The target is a YlbF family regulator from Bacillota.

Target sequence: MKKMTIIEKAHELGEMIKASKEMEALSLAEKVQQEDSDAQQLIADFNIKRLNLAREIQGGKISEEEAIKKNNEAFSEMVEKSESIKKYVEAKKQFDNLVNSVNNVINIYIMGEQQGCTHNCSTCGGCH

Starting minibinder sequence: NLVLTEEEQNALFIAFIRALIRIRERIERAREEGDEEELEEAEEEAPEAWDEAYEHQVANYNQ

In silico complex, binder last:
Amino acid sequence: MKKMTIIEKAHELGEMIKASKEMEALSLAEKVQQEDSDAQQLIADFNIKRLNLAREIQGGKISEEEAIKKNNEAFSEMVEKSESIKKYVEAKKQFDNLVNSVNNVINIYIMGEQQGCTHNCSTCGGCH
Amino acid sequence: NLVLTEEEQNALFIAFIRALIRIRERIERAREEGDEEELEEAEEEAPEAWDEAYEHQVANYNQ
Repeated sequence: MKKMTIIEKAHELGEMIKASKEMEALSLAEKVQQEDSDAQQLIADFNIKRLNLAREIQGGKISEEEAIKKNNEAFSEMVEKSESIKKYVEAKKQFDNLVNSVNNVINIYIMGEQQGCTHNCSTCGGCH
Repeated sequence: NLVLTEEEQNALFIAFIRALIRIRERIERAREEGDEEELEEAEEEAPEAWDEAYEHQVANYNQ
């Protein structure tokens, strides 16, 4: 009766993530950004810059490498100009770190149940 | 609204411009080979490739 299936435990984990402070902070940052008209203009400006880079690519005027670099610079500039965008990026990073940490814990058990190299590395030829 | 991380937006942008490069190279190849039917087909599809990639980019940033 108190035994839960793996899937039931996964649902519990998902509910905990949904209720986490990281999810709450991300949701708040999304709302603040959406209500910030200056941030929305900067996002629109960034999208226009990306479209202009794509037109230059289409016309053969810049290389793929140049376009990628300029896109990343434009994104960084947008983030630097807006506190609400910056806070969104920070909250998203914290939430992604939470999810990655959960995945890493799960992977410890999955990888430990495969023929891992923690005890037999000399015989398994490099820990495959 | 900004939905994507720096890494995610970068990957989508790369996919976008690579689609545009593929159609441009298709046009260039058709011209070099003198394949008028392929050239006409590729030039007709170029606006469609742009519109599809553009809408994909807009949808991912305007949620």

All structures and effects on binding described here are computational predictions, not measurements.

The first mutant changes the binder's Leu2 to Phe, Val3 to Ala and Phe13 to Tyr, and is predicted to bind far worse than the starting design. Leu2, in the N-terminal loop, originally nestles against the target's Ile43, Phe75, Met78 and Tyr88, its backbone hydrogen bonding to Gln33 and Tyr88. Phe2 instead meets target Ile17 and Val99 as the binder shifts, and Ala3 loses a backbone bond to Tyr88. On the first helix, Tyr13 bonds to the backbone of target Arg50 but gives up Leu53 and Ala67. The starting sequence remains the working design.

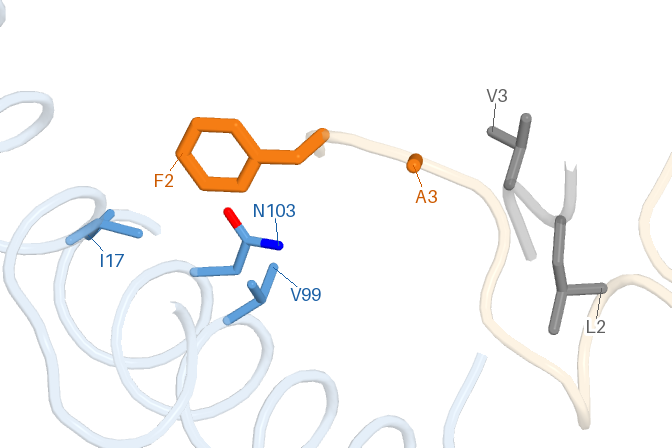
Leu2 to Phe and Val3 to Ala near target Ile17, Val99 and Asn103, with the old binder overlaid on the new pose (old side chains gray, new orange, target blue). In every panel, a dashed line is a polar contact in that particular model; the text goes by what most predictions agree on, which may be fewer bonds.

Changing Leu2 to Trp and Asn10 to Tyr is expected to reduce affinity sharply. Tyr10, on the first helix, reaches the target's Ile68 and Asn72, but Trp2 keeps none of leucine's contacts. Both aromatic replacements leave the leucine's site, suggesting that it has little room for a ring.

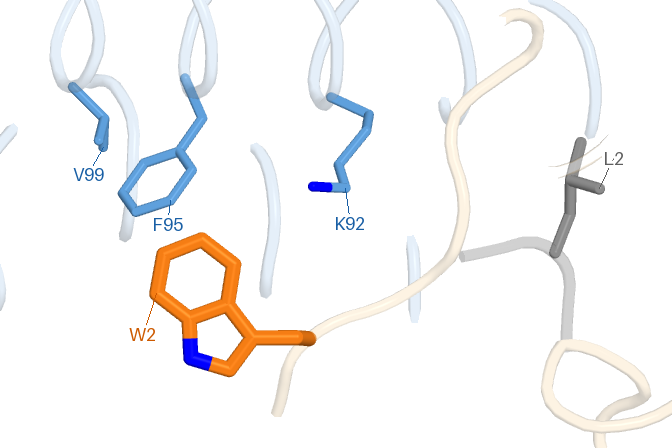
Leu2 to Trp, overlaid on the new pose, with target Lys92, Phe95 and Val99.

With Asn1 to Ser and Ala46 to Leu, the binder ranks higher. Ser1 gives up asparagine's contact with target Gln34. On the second helix, Leu46 rests against target Gln58, which alanine only grazed. The longer nonpolar side chain plausibly covers more surface, although neither mutation is tested alone. Both enter the working design.

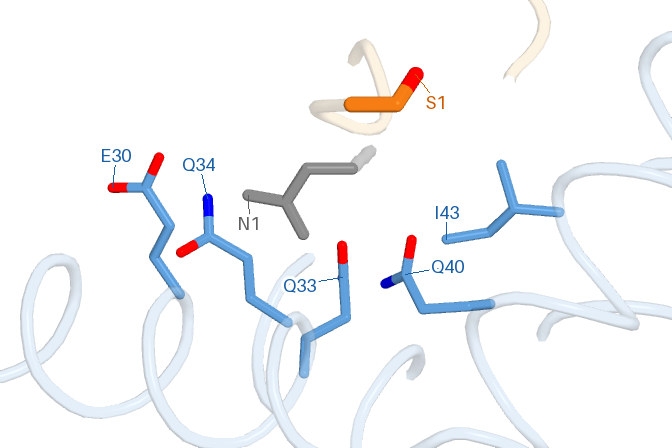
Asn1 to Ser beside target Glu30, Gln33, Gln34, Gln40 and Ile43.

Next come Thr5 to Ser, Glu41 to Ala and Val58 to Phe, together predicted to boost binding. Ser5 keeps threonine's contact with target Lys92, and position 41 stays clear of the target. Val58, on the second helix, offered a backbone hydrogen bond to target Arg50, whereas Phe58 lies against Asn47, Arg50 and Leu51. A broad ring suits leucine and the hydrocarbon stretch of arginine, making it the likeliest contributor. All three mutations are carried forward.

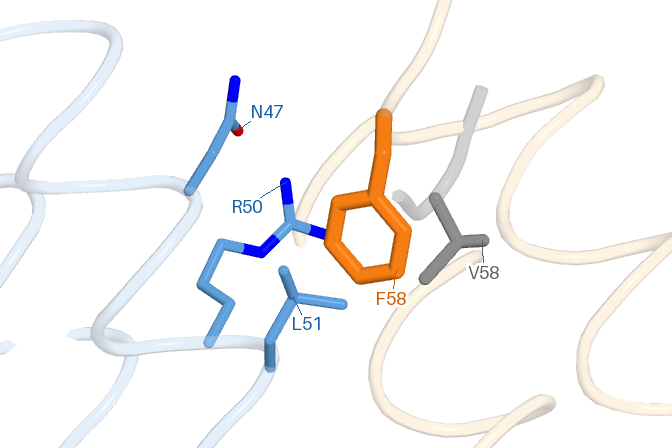
Val58 to Phe, overlaid on the new pose, with target Asn47, Arg50 and Leu51.

A mutant combining Leu20 to Trp, Trp50 to Gln and Phe58 to Val ranks far lower. Trp50, on the second helix, had covered the target's Leu51, Ala54 and Arg55 and hydrogen bonded to Gln58, while Leu20, on the first, touched Ala54 and Ile57. The binder now docks differently, with Gln50 at Asn47, Trp20 at Arg50 and Leu51, and Val58 over by Phe75 and Tyr88. Valine was compatible with the original arrangement, so the other mutations probably drive the move.

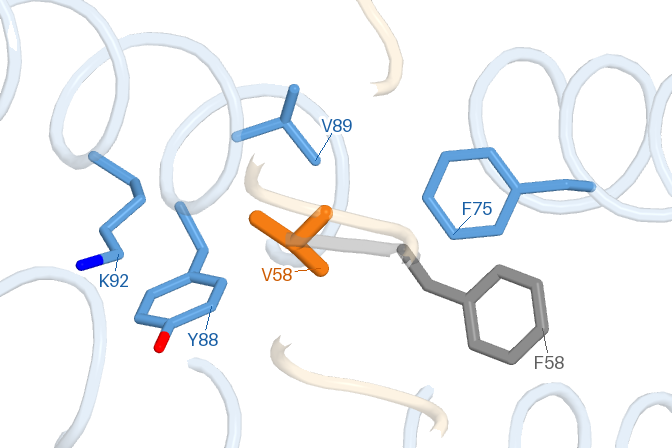
Phe58 to Val, overlaid on the new pose, with target Phe75, Tyr88, Val89 and Lys92.

Predicted binding falls steeply with Phe16 to Val and Arg24 to Tyr. In the working design, these first-helix residues lie along one target helix: Phe16 covers Ala54, and Arg24 hydrogen bonds to the backbone of Ile57 beside Gly60. Valine is shorter and tyrosine lacks arginine's charged tip, but the mutant cannot be placed reliably, so these explanations are tentative.

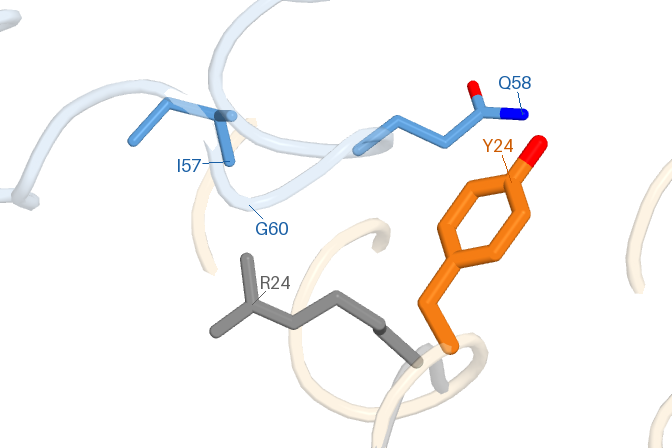
Arg24 to Tyr, overlaid on the earlier pose, with target Ile57, Gln58 and Gly60.

Mutating Leu4 to Arg, Asn10 to Pro and Phe16 to Trp is predicted to diminish binding greatly. Trp16 still covers target Ala54, and positions 4 and 10 remain peripheral. However, the binder's Leu2 loses Ile43, Met78 and its bond to Gln33. Proline lacks the backbone NH that a helix uses, so it may disturb the first helix and the loop preceding it.

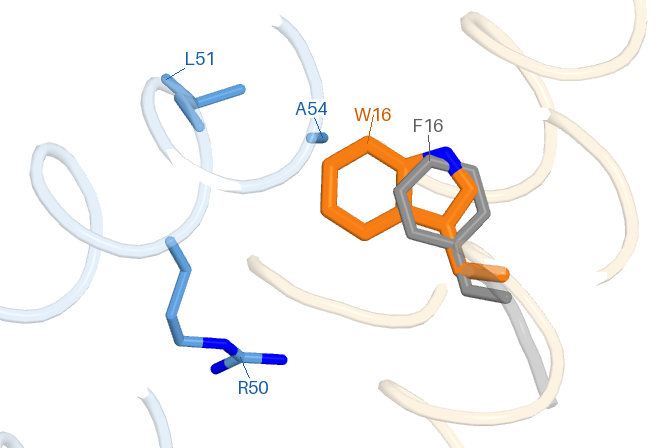
Phe16 to Trp near target Arg50, Leu51 and Ala54.

Glu6 to Asp, Phe13 to Glu and Leu46 to Val give a mutant expected to bind far worse, with no dependable docked arrangement. Glu6 had touched target Phe75, and Leu46 target Gln58, and both replacements are shorter. Phe13 had sat among Arg50, Leu53, Ala67 and Asn71, a partly nonpolar site where burying a charge is probably costly.

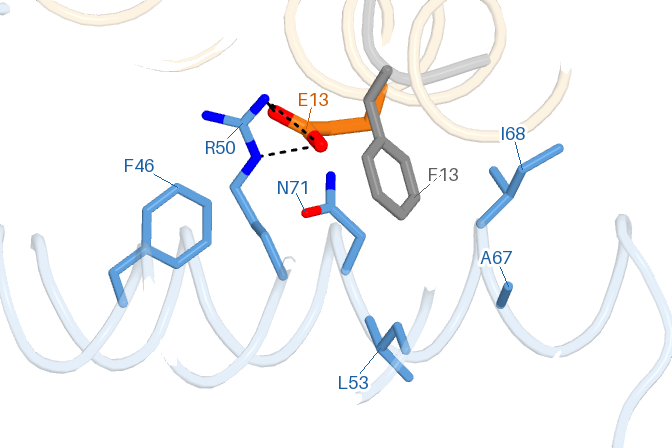
Phe13 to Glu amid target Phe46, Arg50, Leu53, Ala67, Ile68 and Asn71.

Pairing Ile17 to Leu with Pro47 to Glu leaves predicted affinity about the same. On the first helix, Leu17 keeps target Ile57 and exchanges Glu64 for Ala54, a fair trade between similarly sized nonpolar residues. Position 47 makes no lasting contact either way. The working design stays unchanged.

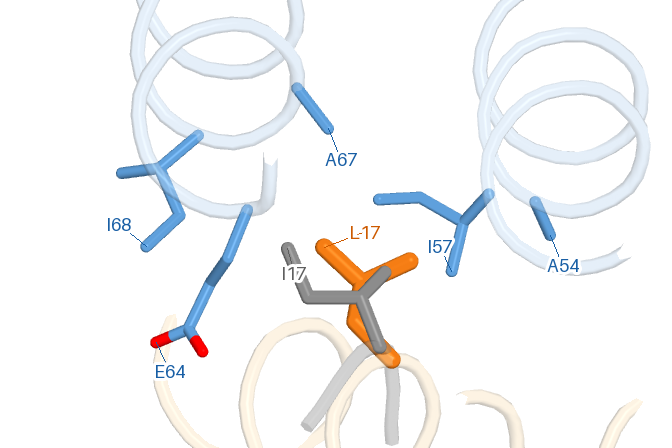
Ile17 to Leu with target Ala54, Ile57, Glu64, Ala67 and Ile68.

When Ile17 to Leu accompanies Asn62 to Gln, the rank again holds steady, and neither is kept. Leu17 makes the same exchange, and position 62 stays away from the target. The binder's Asn10 gains a hydrogen bond to Asn71 while Phe13 loses Ala67, changes that may offset each other.

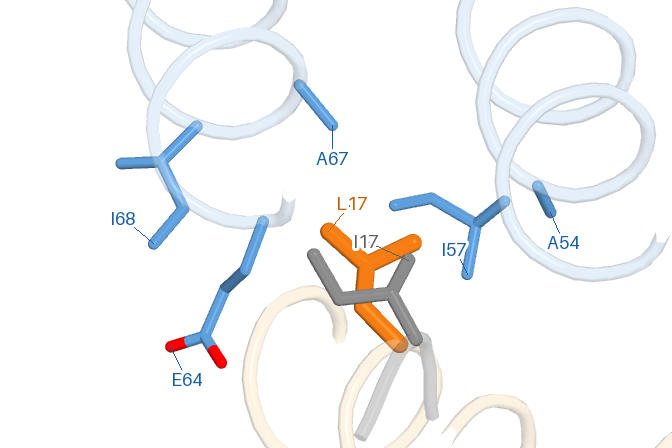
Ile17 to Leu beside target Ala54, Ile57 and Glu64.

The combination of Val3 to Asn, Gln9 to Leu and Glu25 to Arg has little predicted effect and is set aside. Leu9, early in the first helix, touches target Phe75 as glutamine did, suggesting that this contact needs no polar group. Position 3 only brushes target Tyr88, and the charge reversal at 25 lies outside the interface.

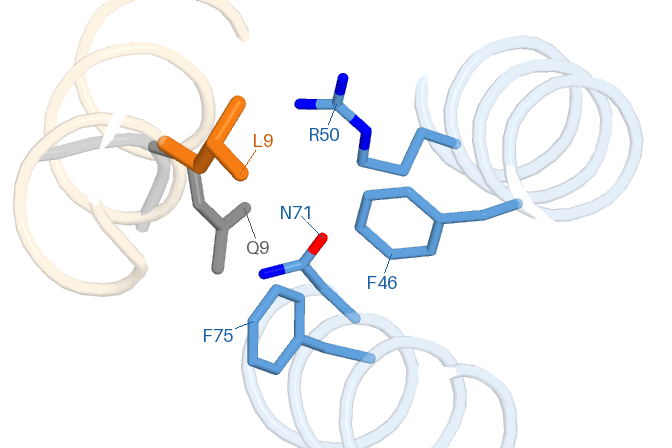
Gln9 to Leu near target Phe46, Arg50, Asn71 and Phe75.

For Ile17 to Leu with Ala59 to Pro, expected affinity is essentially unchanged. Leu17 again meets the target's Ala54 and Ile57. Pro59 does not engage the target, and its position near the end of the second helix may explain why proline is tolerated. Neither mutation is adopted.

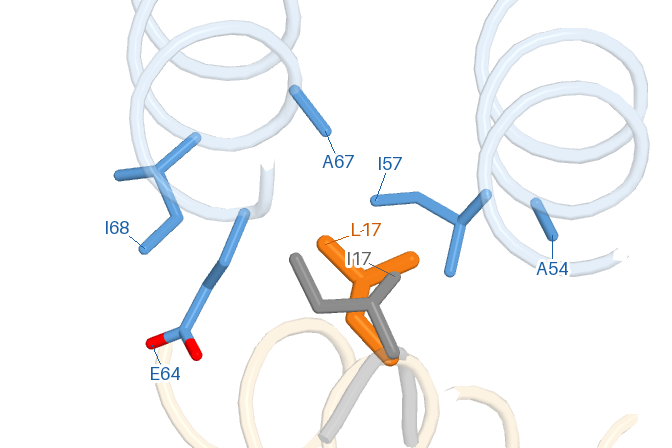
Ile17 to Leu among target Ala54, Ile57, Ala67 and Ile68.

The mutant carrying Ser1 to Met, Asn10 to Tyr and Leu46 to Thr ranks lower. Met1 merely skims the target, and Tyr10 again reaches Ile68 and Asn72. Meanwhile the shorter Thr46 nearly loses target Gln58, and Leu2 loses Met78 and its backbone bonds to Gln33 and Tyr88. These losses appear to outweigh tyrosine's added contact.

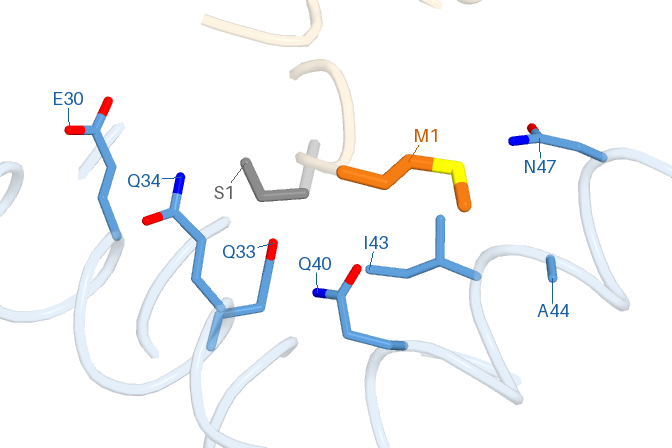
Ser1 to Met near target Gln33, Gln34, Gln40 and Ile43.

Ser1 to Asn together with Ile17 to Leu is predicted to bind about as well as the working design, which stays in place. Asn1 regains target Gln34 and hydrogen bonds to Gln40, while Leu17 behaves as before. Since restoring asparagine seems to cost little, the earlier gain probably owed more to Leu46 than to Ser1.

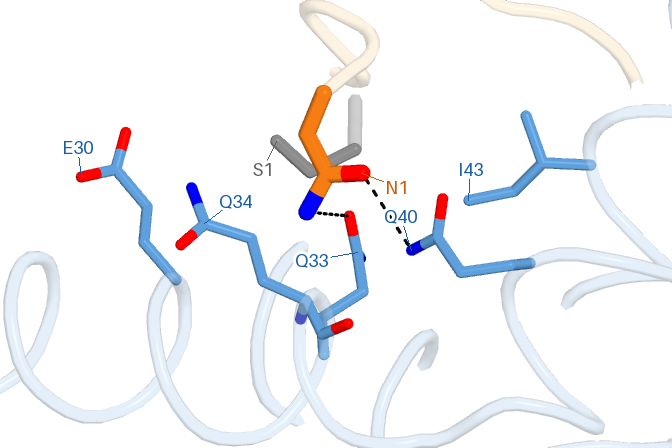
Ser1 to Asn beside target Glu30, Gln33, Gln34, Gln40 and Ile43.

Changing Phe13 to Met and Leu46 to Phe is expected to reduce affinity severely. No trustworthy complex emerges, so the new contacts are unknown. Flexible methionine may fill the site between target Arg50 and Ala67 less well than a flat ring, or Phe46 may fit poorly against target Gln58.

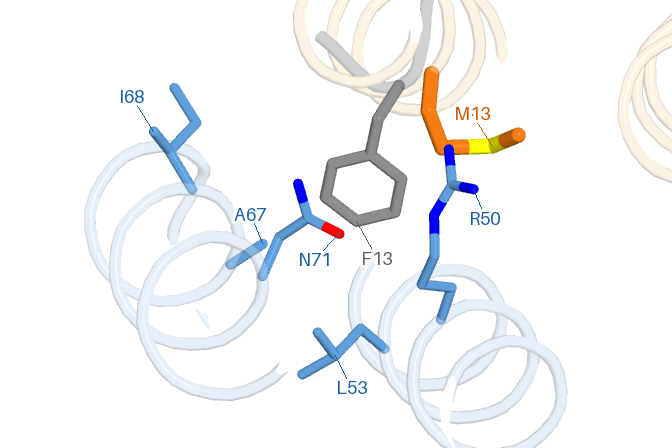
Phe13 to Met, overlaid on the earlier pose, with target Arg50, Leu53, Ala67, Ile68 and Asn71.

With Arg24 to Lys and Leu46 to Ala, the binder ranks far lower. Lys24 keeps the positive charge but loses the hydrogen bond to target Ile57's backbone, perhaps because it is shorter and lacks arginine's forked tip. Ala46 no longer reaches target Gln58, and Trp50 loses its hydrogen bond to that residue too. Both mutations thus loosen the same edge of the interface.

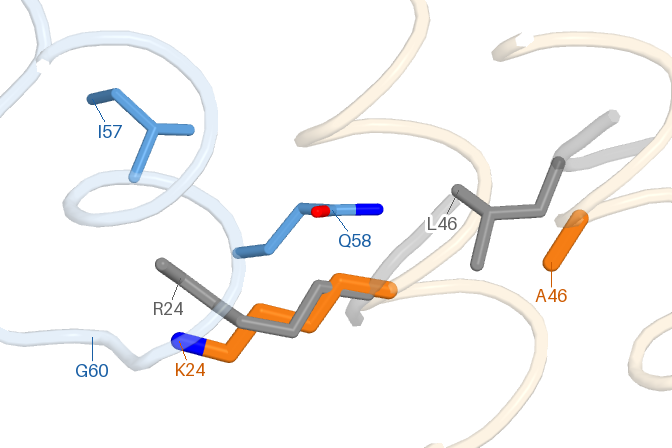
Arg24 to Lys and Leu46 to Ala with target Ile57, Gln58 and Gly60.

The best design overall is the fourth mutant, carrying Asn1 to Ser, Thr5 to Ser, Glu41 to Ala, Ala46 to Leu and Val58 to Phe. It is predicted to bind far better than the start, with a confidently modelled interface.

Final sequence: SLVLSEEEQNALFIAFIRALIRIRERIERAREEGDEEELEAAEEELPEAWDEAYEHQFANYNQ

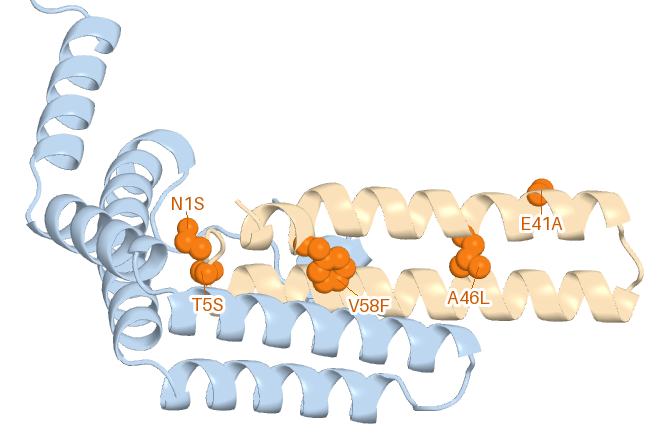
The final complex, with the target pale blue, the binder pale orange and side chains that differ from the start as orange spheres.

The predictions favor a binder that covers the target helix from Asn47 to Gln58 with large, mostly nonpolar side chains: Phe13 between Arg50 and Ala67, Phe16 and Leu20 over Ala54, Trp50 across Leu51 to Arg55, and Phe58 against Asn47, Arg50 and Leu51. Either isoleucine or leucine serves at binder position 17. At the edges, they favor Leu2 in the hollow by target Ile43, Met78 and Tyr88, Leu46 against Gln58, and Arg24 bonding to the backbone of Ile57. The binder's Arg18 also forms a salt bridge with target Glu64, though its contribution is untested.

Binder positions 3, 9, 25, 47, 59 and 62 appear tolerant of change. The predictions disfavor aromatics at 2, proline at 10, replacing Phe13, Phe16, Arg24 or Trp50, and shortening Leu46, although each of these warnings comes from mutations made in combination.